# Fitting a helical minibinder to a cyanobacterial aldehyde dehydrogenase

This site on a cyanobacterial aldehyde dehydrogenase posed a problem of mixed chemistry. Acidic side chains lay among arginines and a few nonpolar groups, so a binder had to accommodate charge and hydrophobic surface together. All structures and binding outcomes here came from computer prediction, with no laboratory measurement.

Target sequence: MQIHKTQKKNKKYKKIIQLKNIEIYLKNNPPQSDLEFVESCFNKPFSKQKKIALTIRCSIAKLGQVDSKFIRANSSFENLAWLPYWKNCGDIRFYTEDFVEVIESELQIQFTEKQLRNASVRDPDLHPEMKINEFIREFYSWYNLNYF

Starting binder: FNVDMDAFYEASAKDPSISENDKRAILFLWGDVKHLKMLTSKAKAKYESGEEVTEDDISQIEDVSERIETKWEALKKSL

Predicted complex (target, then binder):
């Protein structure tokens, strides 16, 4: 058996497992509307809160390779462990940097070192039990203090 | 990796000649080094207690080590 053929078979097997894991996630996480998602994050949300909530939702979904409608506000980051990037194995180990970078890309901003160093937001990598809506509220508070 | 990252980060954060992009890169590198210390301490504690140091434990250390080396080489070129 050629080394190339073995490597190609291993890639196919890994892709199949990833697709099955995504299917498990989708089965257990039915779609949630943008309105329901935002209202789970903030009471009577105004436009800036809505933008931040949906931007973070899209950032999570992009890293997890699923449509954002399947990211539910009351889910923990631990519940995302079926998805690419969000699982513990096989991904870049310090993914907090990758998450920050995707959020910056979606917001079209770049946080300074001082802003990041002083961030009061819990790291999902250290707090997998934290709910997505809790992270969004903490992020909004920190973001609002630094950008108004 | 033998750089004193605590001292390097603290000095670079105060240095106005270092670009904002480089300051961010140094912050993230500092975090990777602390993460590596945590992973190696965990593996050492497992070894000393008689618990198996798994292939996953070693792979995590190797991945972070490679990430650190890659970032350090890029940073040296940028500075």
């Amino acid at each position: 058996m050629q080394i190339h053929k073995t490597q190609k078979k291993n890639k196919k097997y890994k892709k199949i497992i990833q697709l099955k894991n995504i299917e498990i996630y989708l089965k257990n996480n039915p779609p949630q509307s943008d309105l329901e998602f935002v209202e789970s994050c903030f009471n009577k949300p105004f436009s800036k809160q809505k933008k931040i909530a949906l931007t973070i939702r899209c950032s999570i979904a992009k890293l997890g390779q699923v449509d954002s409608k399947f990211i539910r506000a009351n889910s923990s980051f631990e519940n995302l462990a079926w998805l690419p990037y969000w699982k513990n194995c096989g991904d870049i180990r310090f993914y907090t940097e990758d998450f920050v970078e995707v959020i910056e890309s979606e917001l079209q901003i770049q946080f300074t070192e001082k802003q990041l160093r002083n961030a009061s937001v819990r790291d999902p990598d250290l707090h997998p039990e934290m709910k997505i809506n809790e992270f969004i509220r903490e992020f909004y508070s920190w973001y609002n203090l630094n950008y108004f | 990796f033998n750089v004193d990252m605590d001292a390097f980060y603290e000095a670079s954060a105060k240095d106005p000649s270092i670009s904002e992009n480089d300051k961010r890169a140094i912050l993230f590198l500092w975090g990777d080094v602390k993460h590596l210390k945590m992973l190696t301490s965990k593996a050492k504690a497992k070894y000393e207690s008689g618990e198996e140091v798994t292939e996953d434990d070693i792979s995590q250390i190797e991945d972070v080590s490679e990430r650190i080396e890659t970032k350090w080489e890029a940073l040296k070129k940028s500075l």

The binder had 79 residues, and every higher number below belongs to the target. Its second helix ran past target Glu97, Glu104, Glu113 and Leu116, while its first reached Glu113 and Arg117, and its third Arg93 and Glu97. Each candidate was made from, and compared with, the best design so far, called the template.

## 1. Ala13→Gly + Asp32→Glu + His35→Met

These edits were predicted to be harmful and were dropped. On helix 2, Met35 found target Ile92 and Tyr95, but Glu32 remained near the like-charged Glu97. Gly13 lost a marginal contact with Glu113, and binder Arg67 lost its salt bridge to Glu97. No single edit could be blamed.

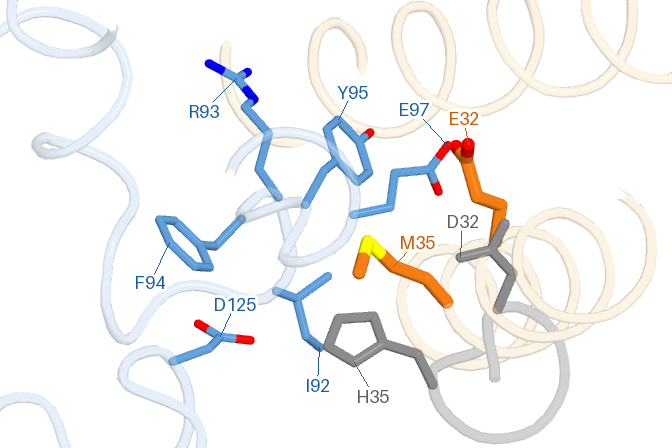
His35→Met and Asp32→Glu near target Ile92, Tyr95 and Glu97, with old side chains gray, new ones orange and target residues blue. In every panel, a dashed line is a polar contact in that particular model; the text follows the consensus of the predictions, so the two can differ.

## 2. Asn21→His + Leu27→Glu + Gln60→Met

This candidate was far inferior by the score and could not be placed reliably on the target. The original residues had met target Gln110, Glu113/Leu116 and Arg93, respectively. A carboxylate at 27, beside an acid and a leucine, was a plausible but unproven culprit.

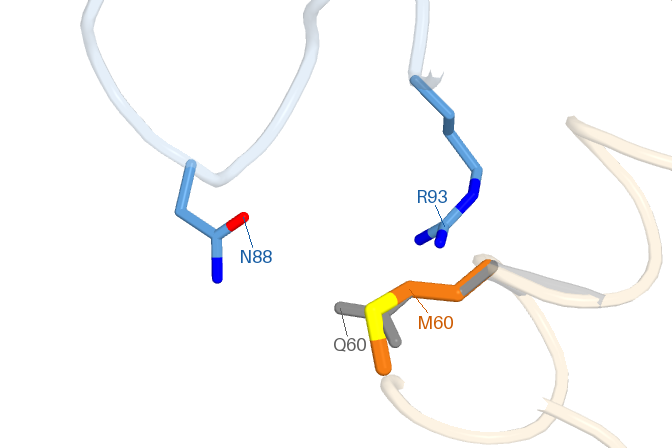
Gln60→Met, laid onto the earlier design's pose, near target Asn88 and Arg93.

## 3. Asn21→Lys

The predicted effect was positive, and this became the template. Asn21 on helix 2 had hydrogen-bonded to target Gln110, whereas lysine found no lasting partner. The binder repositioned, bringing its Phe28 against Val100 and its Gln60 to Asn88, so the benefit may have been indirect.

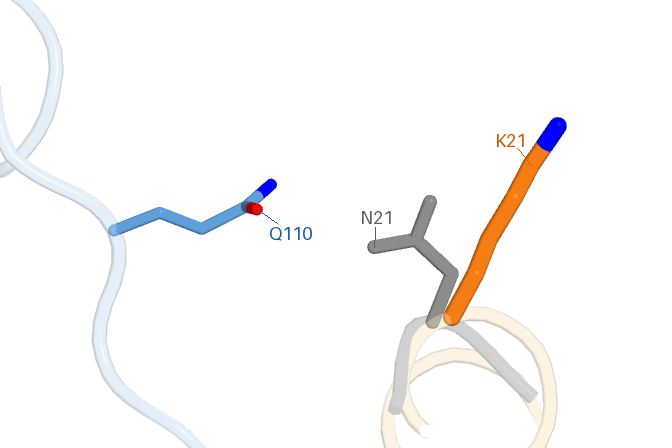
Asn21→Lys beside target Gln110.

## 4. Ala13→Arg + Lys34→Arg + Gln60→His

This combination was expected to be a stronger binder and was carried forward. Arg13 lay against target Arg117 despite their shared charge, Arg34 escaped the lysine's proximity to Arg93, and His60 replaced a hydrogen bond to Asn88 with packing. Relieved repulsion at 34 may have contributed, but the edits were not separated.

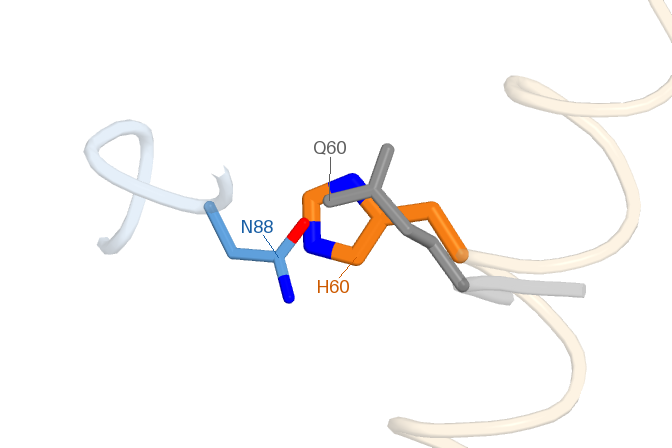
Gln60→His beside target Asn88.

## 5. Phe28→Ile

Isoleucine was computed to be unfavorable, and Phe28 stayed. From the middle of helix 2, the ring had covered target Glu97, Val100 and Leu116. Isoleucine only grazed Tyr95 and Glu97 as the binder moved, suggesting that hydrophobicity without reach was insufficient.

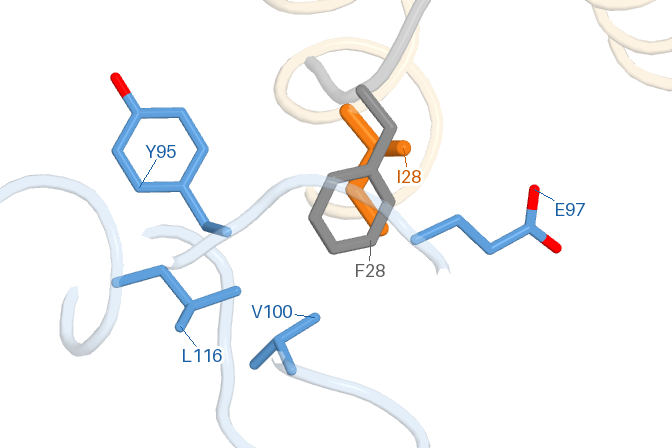
Phe28→Ile among target Tyr95, Glu97, Val100 and Leu116.

## 6. Arg13→Lys

The predicted effect was neutral, leaving the template unchanged. Lysine, like arginine, rested against target Arg117. In a shifted arrangement, binder Asp56 gained a salt bridge to Arg93 while Tyr9 lost its hydrogen bond to Arg117.

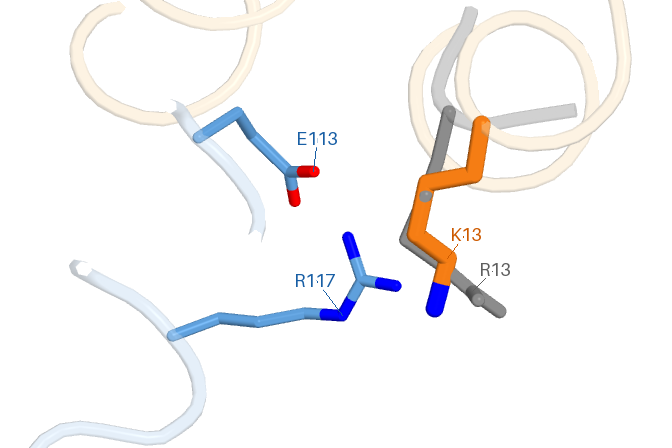
Arg13→Lys near target Glu113 and Arg117.

## 7. Leu27→Tyr

This edit was predicted to be very helpful and entered the template. Tyrosine kept leucine's contacts with target Glu113 and Leu116, extended to Arg117 and hydrogen-bonded to the Leu116 backbone. A broad ring with a polar tip apparently suited this partly polar surface. Helix 2 also resettled, bringing Arg34 onto target Leu126 and His35 onto Tyr95.

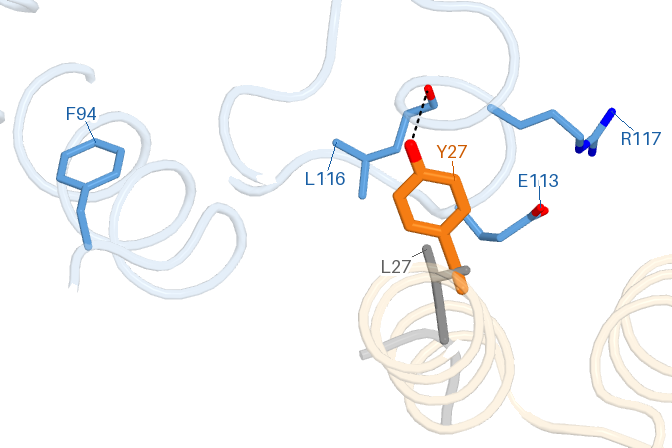
Leu27→Tyr beside target Glu113, Leu116 and Arg117.

## 8. Ser59→Asp

The candidate was level by the score and was not kept. Ser59 on helix 3 had hydrogen-bonded to target Arg93. Aspartate hardly reached that arginine, so its complementary charge yielded no salt bridge.

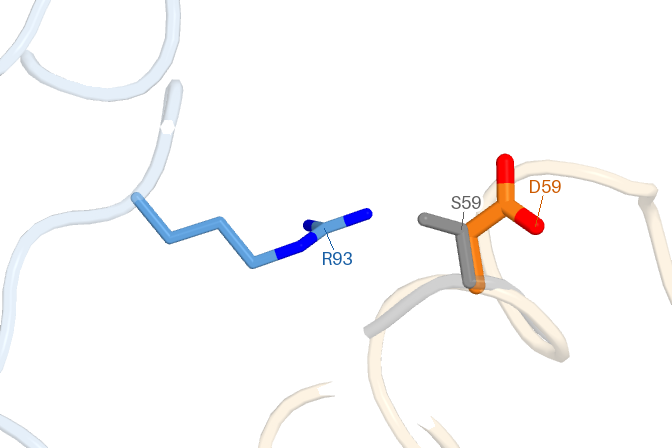
Ser59→Asp near target Arg93.

## 9. Arg24→Phe

A much weaker binder was expected, and Arg24 was retained. On helix 2, arginine had formed a salt bridge with target Glu104 and a hydrogen bond to the Phe111 backbone. Phenylalanine lay against Val100, Glu101, Glu104 and Leu116 but could supply neither bond, and binder Glu20 and Tyr27 lost their hydrogen bonds to the target backbone. Packing seemed a poor substitute for this polar network.

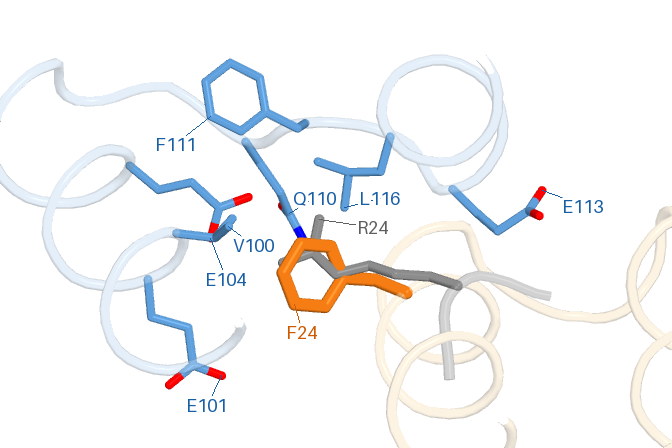
Arg24→Phe near target Val100, Glu104, Phe111 and Leu116.

## 10. Arg67→Met

The edit was predicted to be harmless but was not adopted. Methionine on helix 3 preserved arginine's contact with target Tyr95 while giving up salt bridges to Glu97 and Asp98. Those ion pairs were apparently dispensable, perhaps because water competes well for exposed charges.

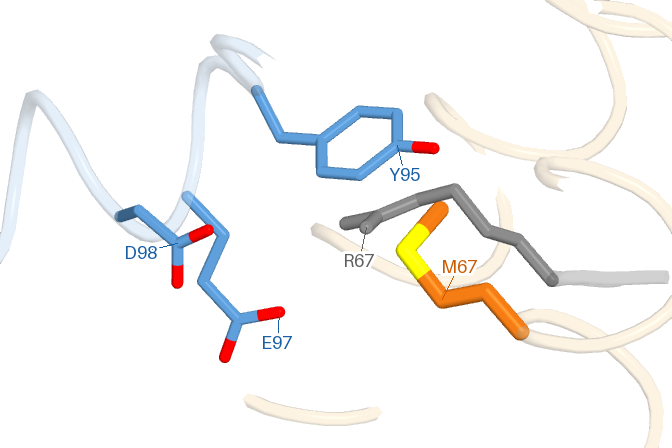
Arg67→Met near target Tyr95, Glu97 and Asp98.

## 11. His35→Arg + His60→Arg + Arg67→Tyr

This set was computed to be strongly unfavorable and was discarded. Arg35 left target Tyr95 and paired with Asp123 and Asp125, while Arg60 left Arg93 for Asp91. Tyr67 kept Tyr95 but lost the salt bridges. Binder Arg34 also came off Leu126, though the contacts did not clearly explain so large a decline.

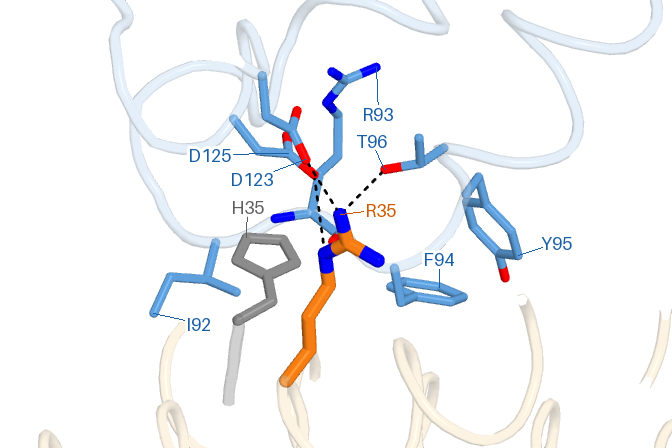
His35→Arg near target Ile92, Tyr95, Asp123 and Asp125.

## 12. Asp56→Phe

The predicted effect was negligible, so the template stood. Position 56 on helix 3 traded a salt bridge with target Arg93 for nonpolar contact with Ala81 and Trp82. Either the exchange balanced, or neither interaction mattered much.

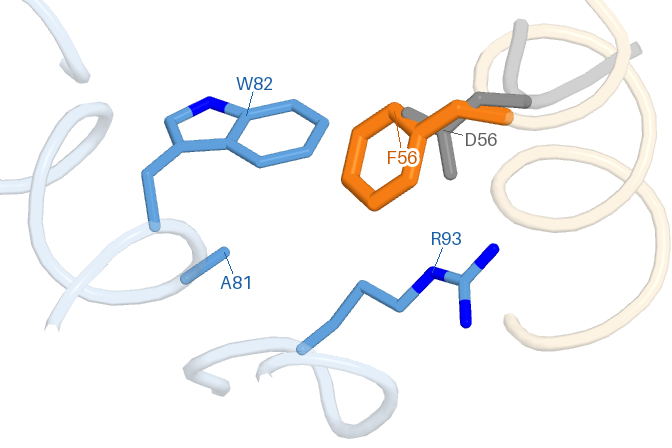
Asp56→Phe near target Ala81, Trp82 and Arg93.

## 13. Phe28→Pro

Proline was predicted to be very harmful and was rejected. It retained target Glu97 but lost Val100 and Leu116, and the binder shifted, detaching its Glu20 and Lys23 from Glu113. Besides lacking reach, proline probably disturbed helix 2, having no amide hydrogen to donate.

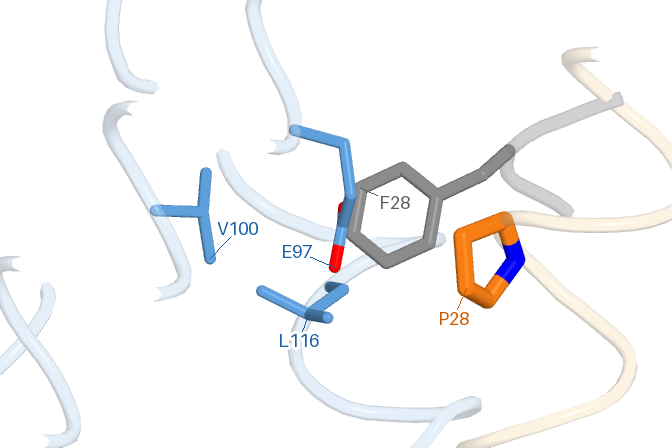
Phe28→Pro near target Glu97, Val100 and Leu116.

## 14. Phe28→Lys + His35→Asn + Arg67→Val

By the score, this candidate fell far below the template. Lys28 abandoned target Val100 and Leu116 for a salt bridge with Glu101. Asn35 and Val67 both lost Tyr95, and the binder moved. The result fitted a need for the ring at 28, although the other edits shared suspicion.

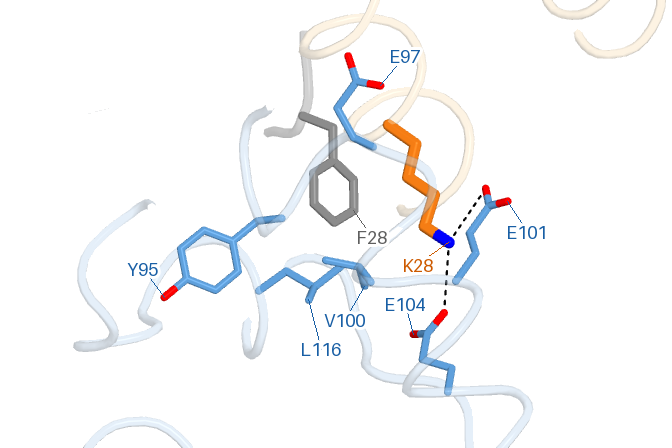
Phe28→Lys near target Val100, Glu101 and Leu116.

## 15. Arg13→Ala

This reversion was computed to be neutral and was not kept. Alanine on helix 1 only brushed target Glu113 and Arg117, removing both packing and charge repulsion. Arg13 thus seemed unnecessary in this template and an unlikely source of candidate 4's gain.

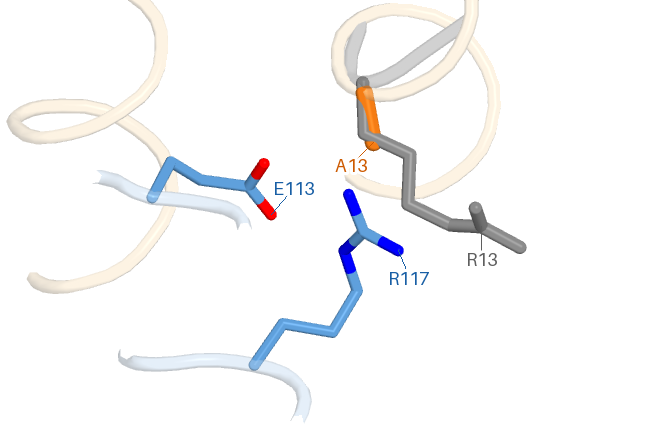
Arg13→Ala near target Glu113 and Arg117.

## 16. Arg24→Ile + Tyr27→Phe + Val64→Met

The predicted effect was strongly negative, and the template remained. Ile24 touched target Thr112 and Glu113 but lost the bonds to Glu104 and Phe111. Phe27 kept tyrosine's packing without its hydrogen bond, and Met64 lost Tyr95 as the binder shifted. Removing Arg24 had already been costly alone, so the hydroxyl's value remained unresolved.

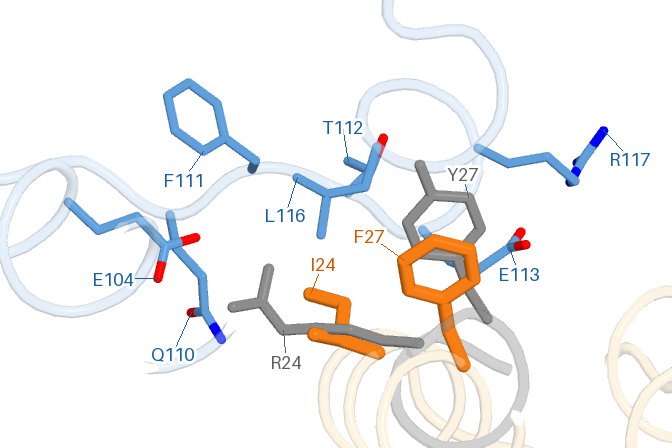
Arg24→Ile and Tyr27→Phe near target Glu104, Phe111, Glu113 and Leu116.

## 17. Tyr9→Leu

Binding was expected to be about the same, and Tyr9 stayed. Leucine on helix 1 lost tyrosine's hydrogen bond and most of its contact with target Glu113. Binder Arg13 formed a salt bridge to that glutamate, possibly compensating.

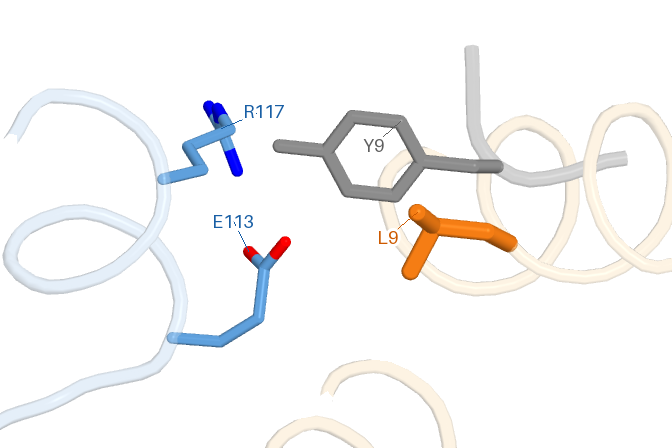
Tyr9→Leu near target Glu113 and Arg117.

## 18. His60→Arg + Arg67→Tyr + Glu69→Lys

These helix 3 edits were inferior by the score and were dropped. Arg60 brought positive charge close to target Arg93, which lost its bonds to binder Asp56 and Ser59. Tyr67 again kept Tyr95 without the salt bridges, and position 69 stayed off the interface. Repulsion may have contributed here, though candidate 11 had fared worse with Arg60 paired to an acid.

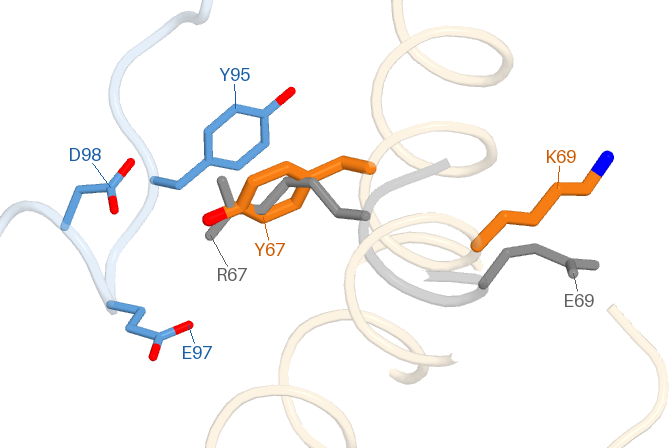
Arg67→Tyr and Glu69→Lys, with target Tyr95, Glu97 and Asp98.

## 19. Lys23→Glu

The charge reversal was predicted to be harmless and was not adopted. Both side chains lay against target Glu113 from helix 2, despite glutamate's like charge. The contact probably depended more on the aliphatic stem than on the tip.

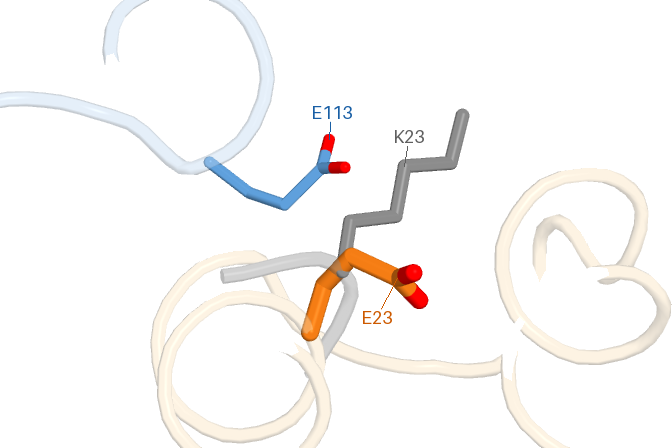
Lys23→Glu beside target Glu113.

## The resulting design

Candidate 7 was the best overall, carrying Ala13→Arg + Asn21→Lys + Leu27→Tyr + Lys34→Arg + Gln60→His. It was far superior to the start by the score, with a confidently predicted interface.

Final binder: FNVDMDAFYEASRKDPSISEKDKRAIYFLWGDVRHLKMLTSKAKAKYESGEEVTEDDISHIEDVSERIETKWEALKKSL

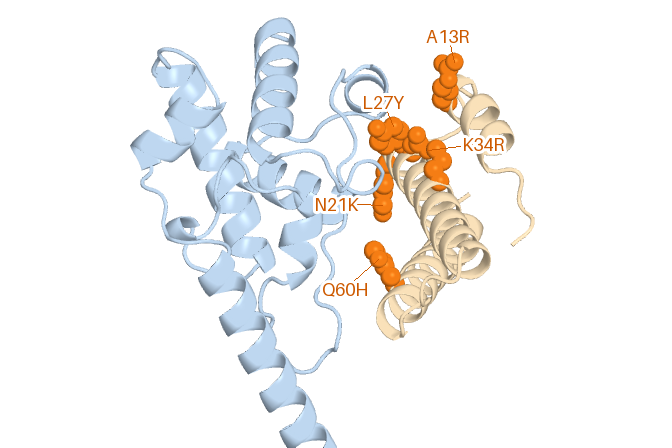
The final complex, with the target pale blue, the binder pale orange and side chains that differ from the start as orange spheres.

## What this target wants

The predictions favored an interface carried by binder positions 24, 27 and 28 on helix 2. They preferred arginine at 24, linking target Glu104 and the Phe111 backbone; tyrosine at 27, spanning Glu113 to Arg117 and bonding to the Leu116 backbone; and phenylalanine at 28, covering Val100 and Leu116. Lysine was favored over asparagine at 21, apparently indirectly.

Binder positions 9, 13, 23, 56, 59 and 67 tolerated the single substitutions tried. Histidines at 35 and 60, against target Tyr95 and Arg93, were reasonable to keep, although their evidence came only from combined edits.

The predictions argued against nonpolar residues at 24, against smaller or helix-breaking residues at 28 and, less certainly, against an acid at 27 or arginine at 60. Candidates that gained salt bridges while giving up established packing did not come out ahead.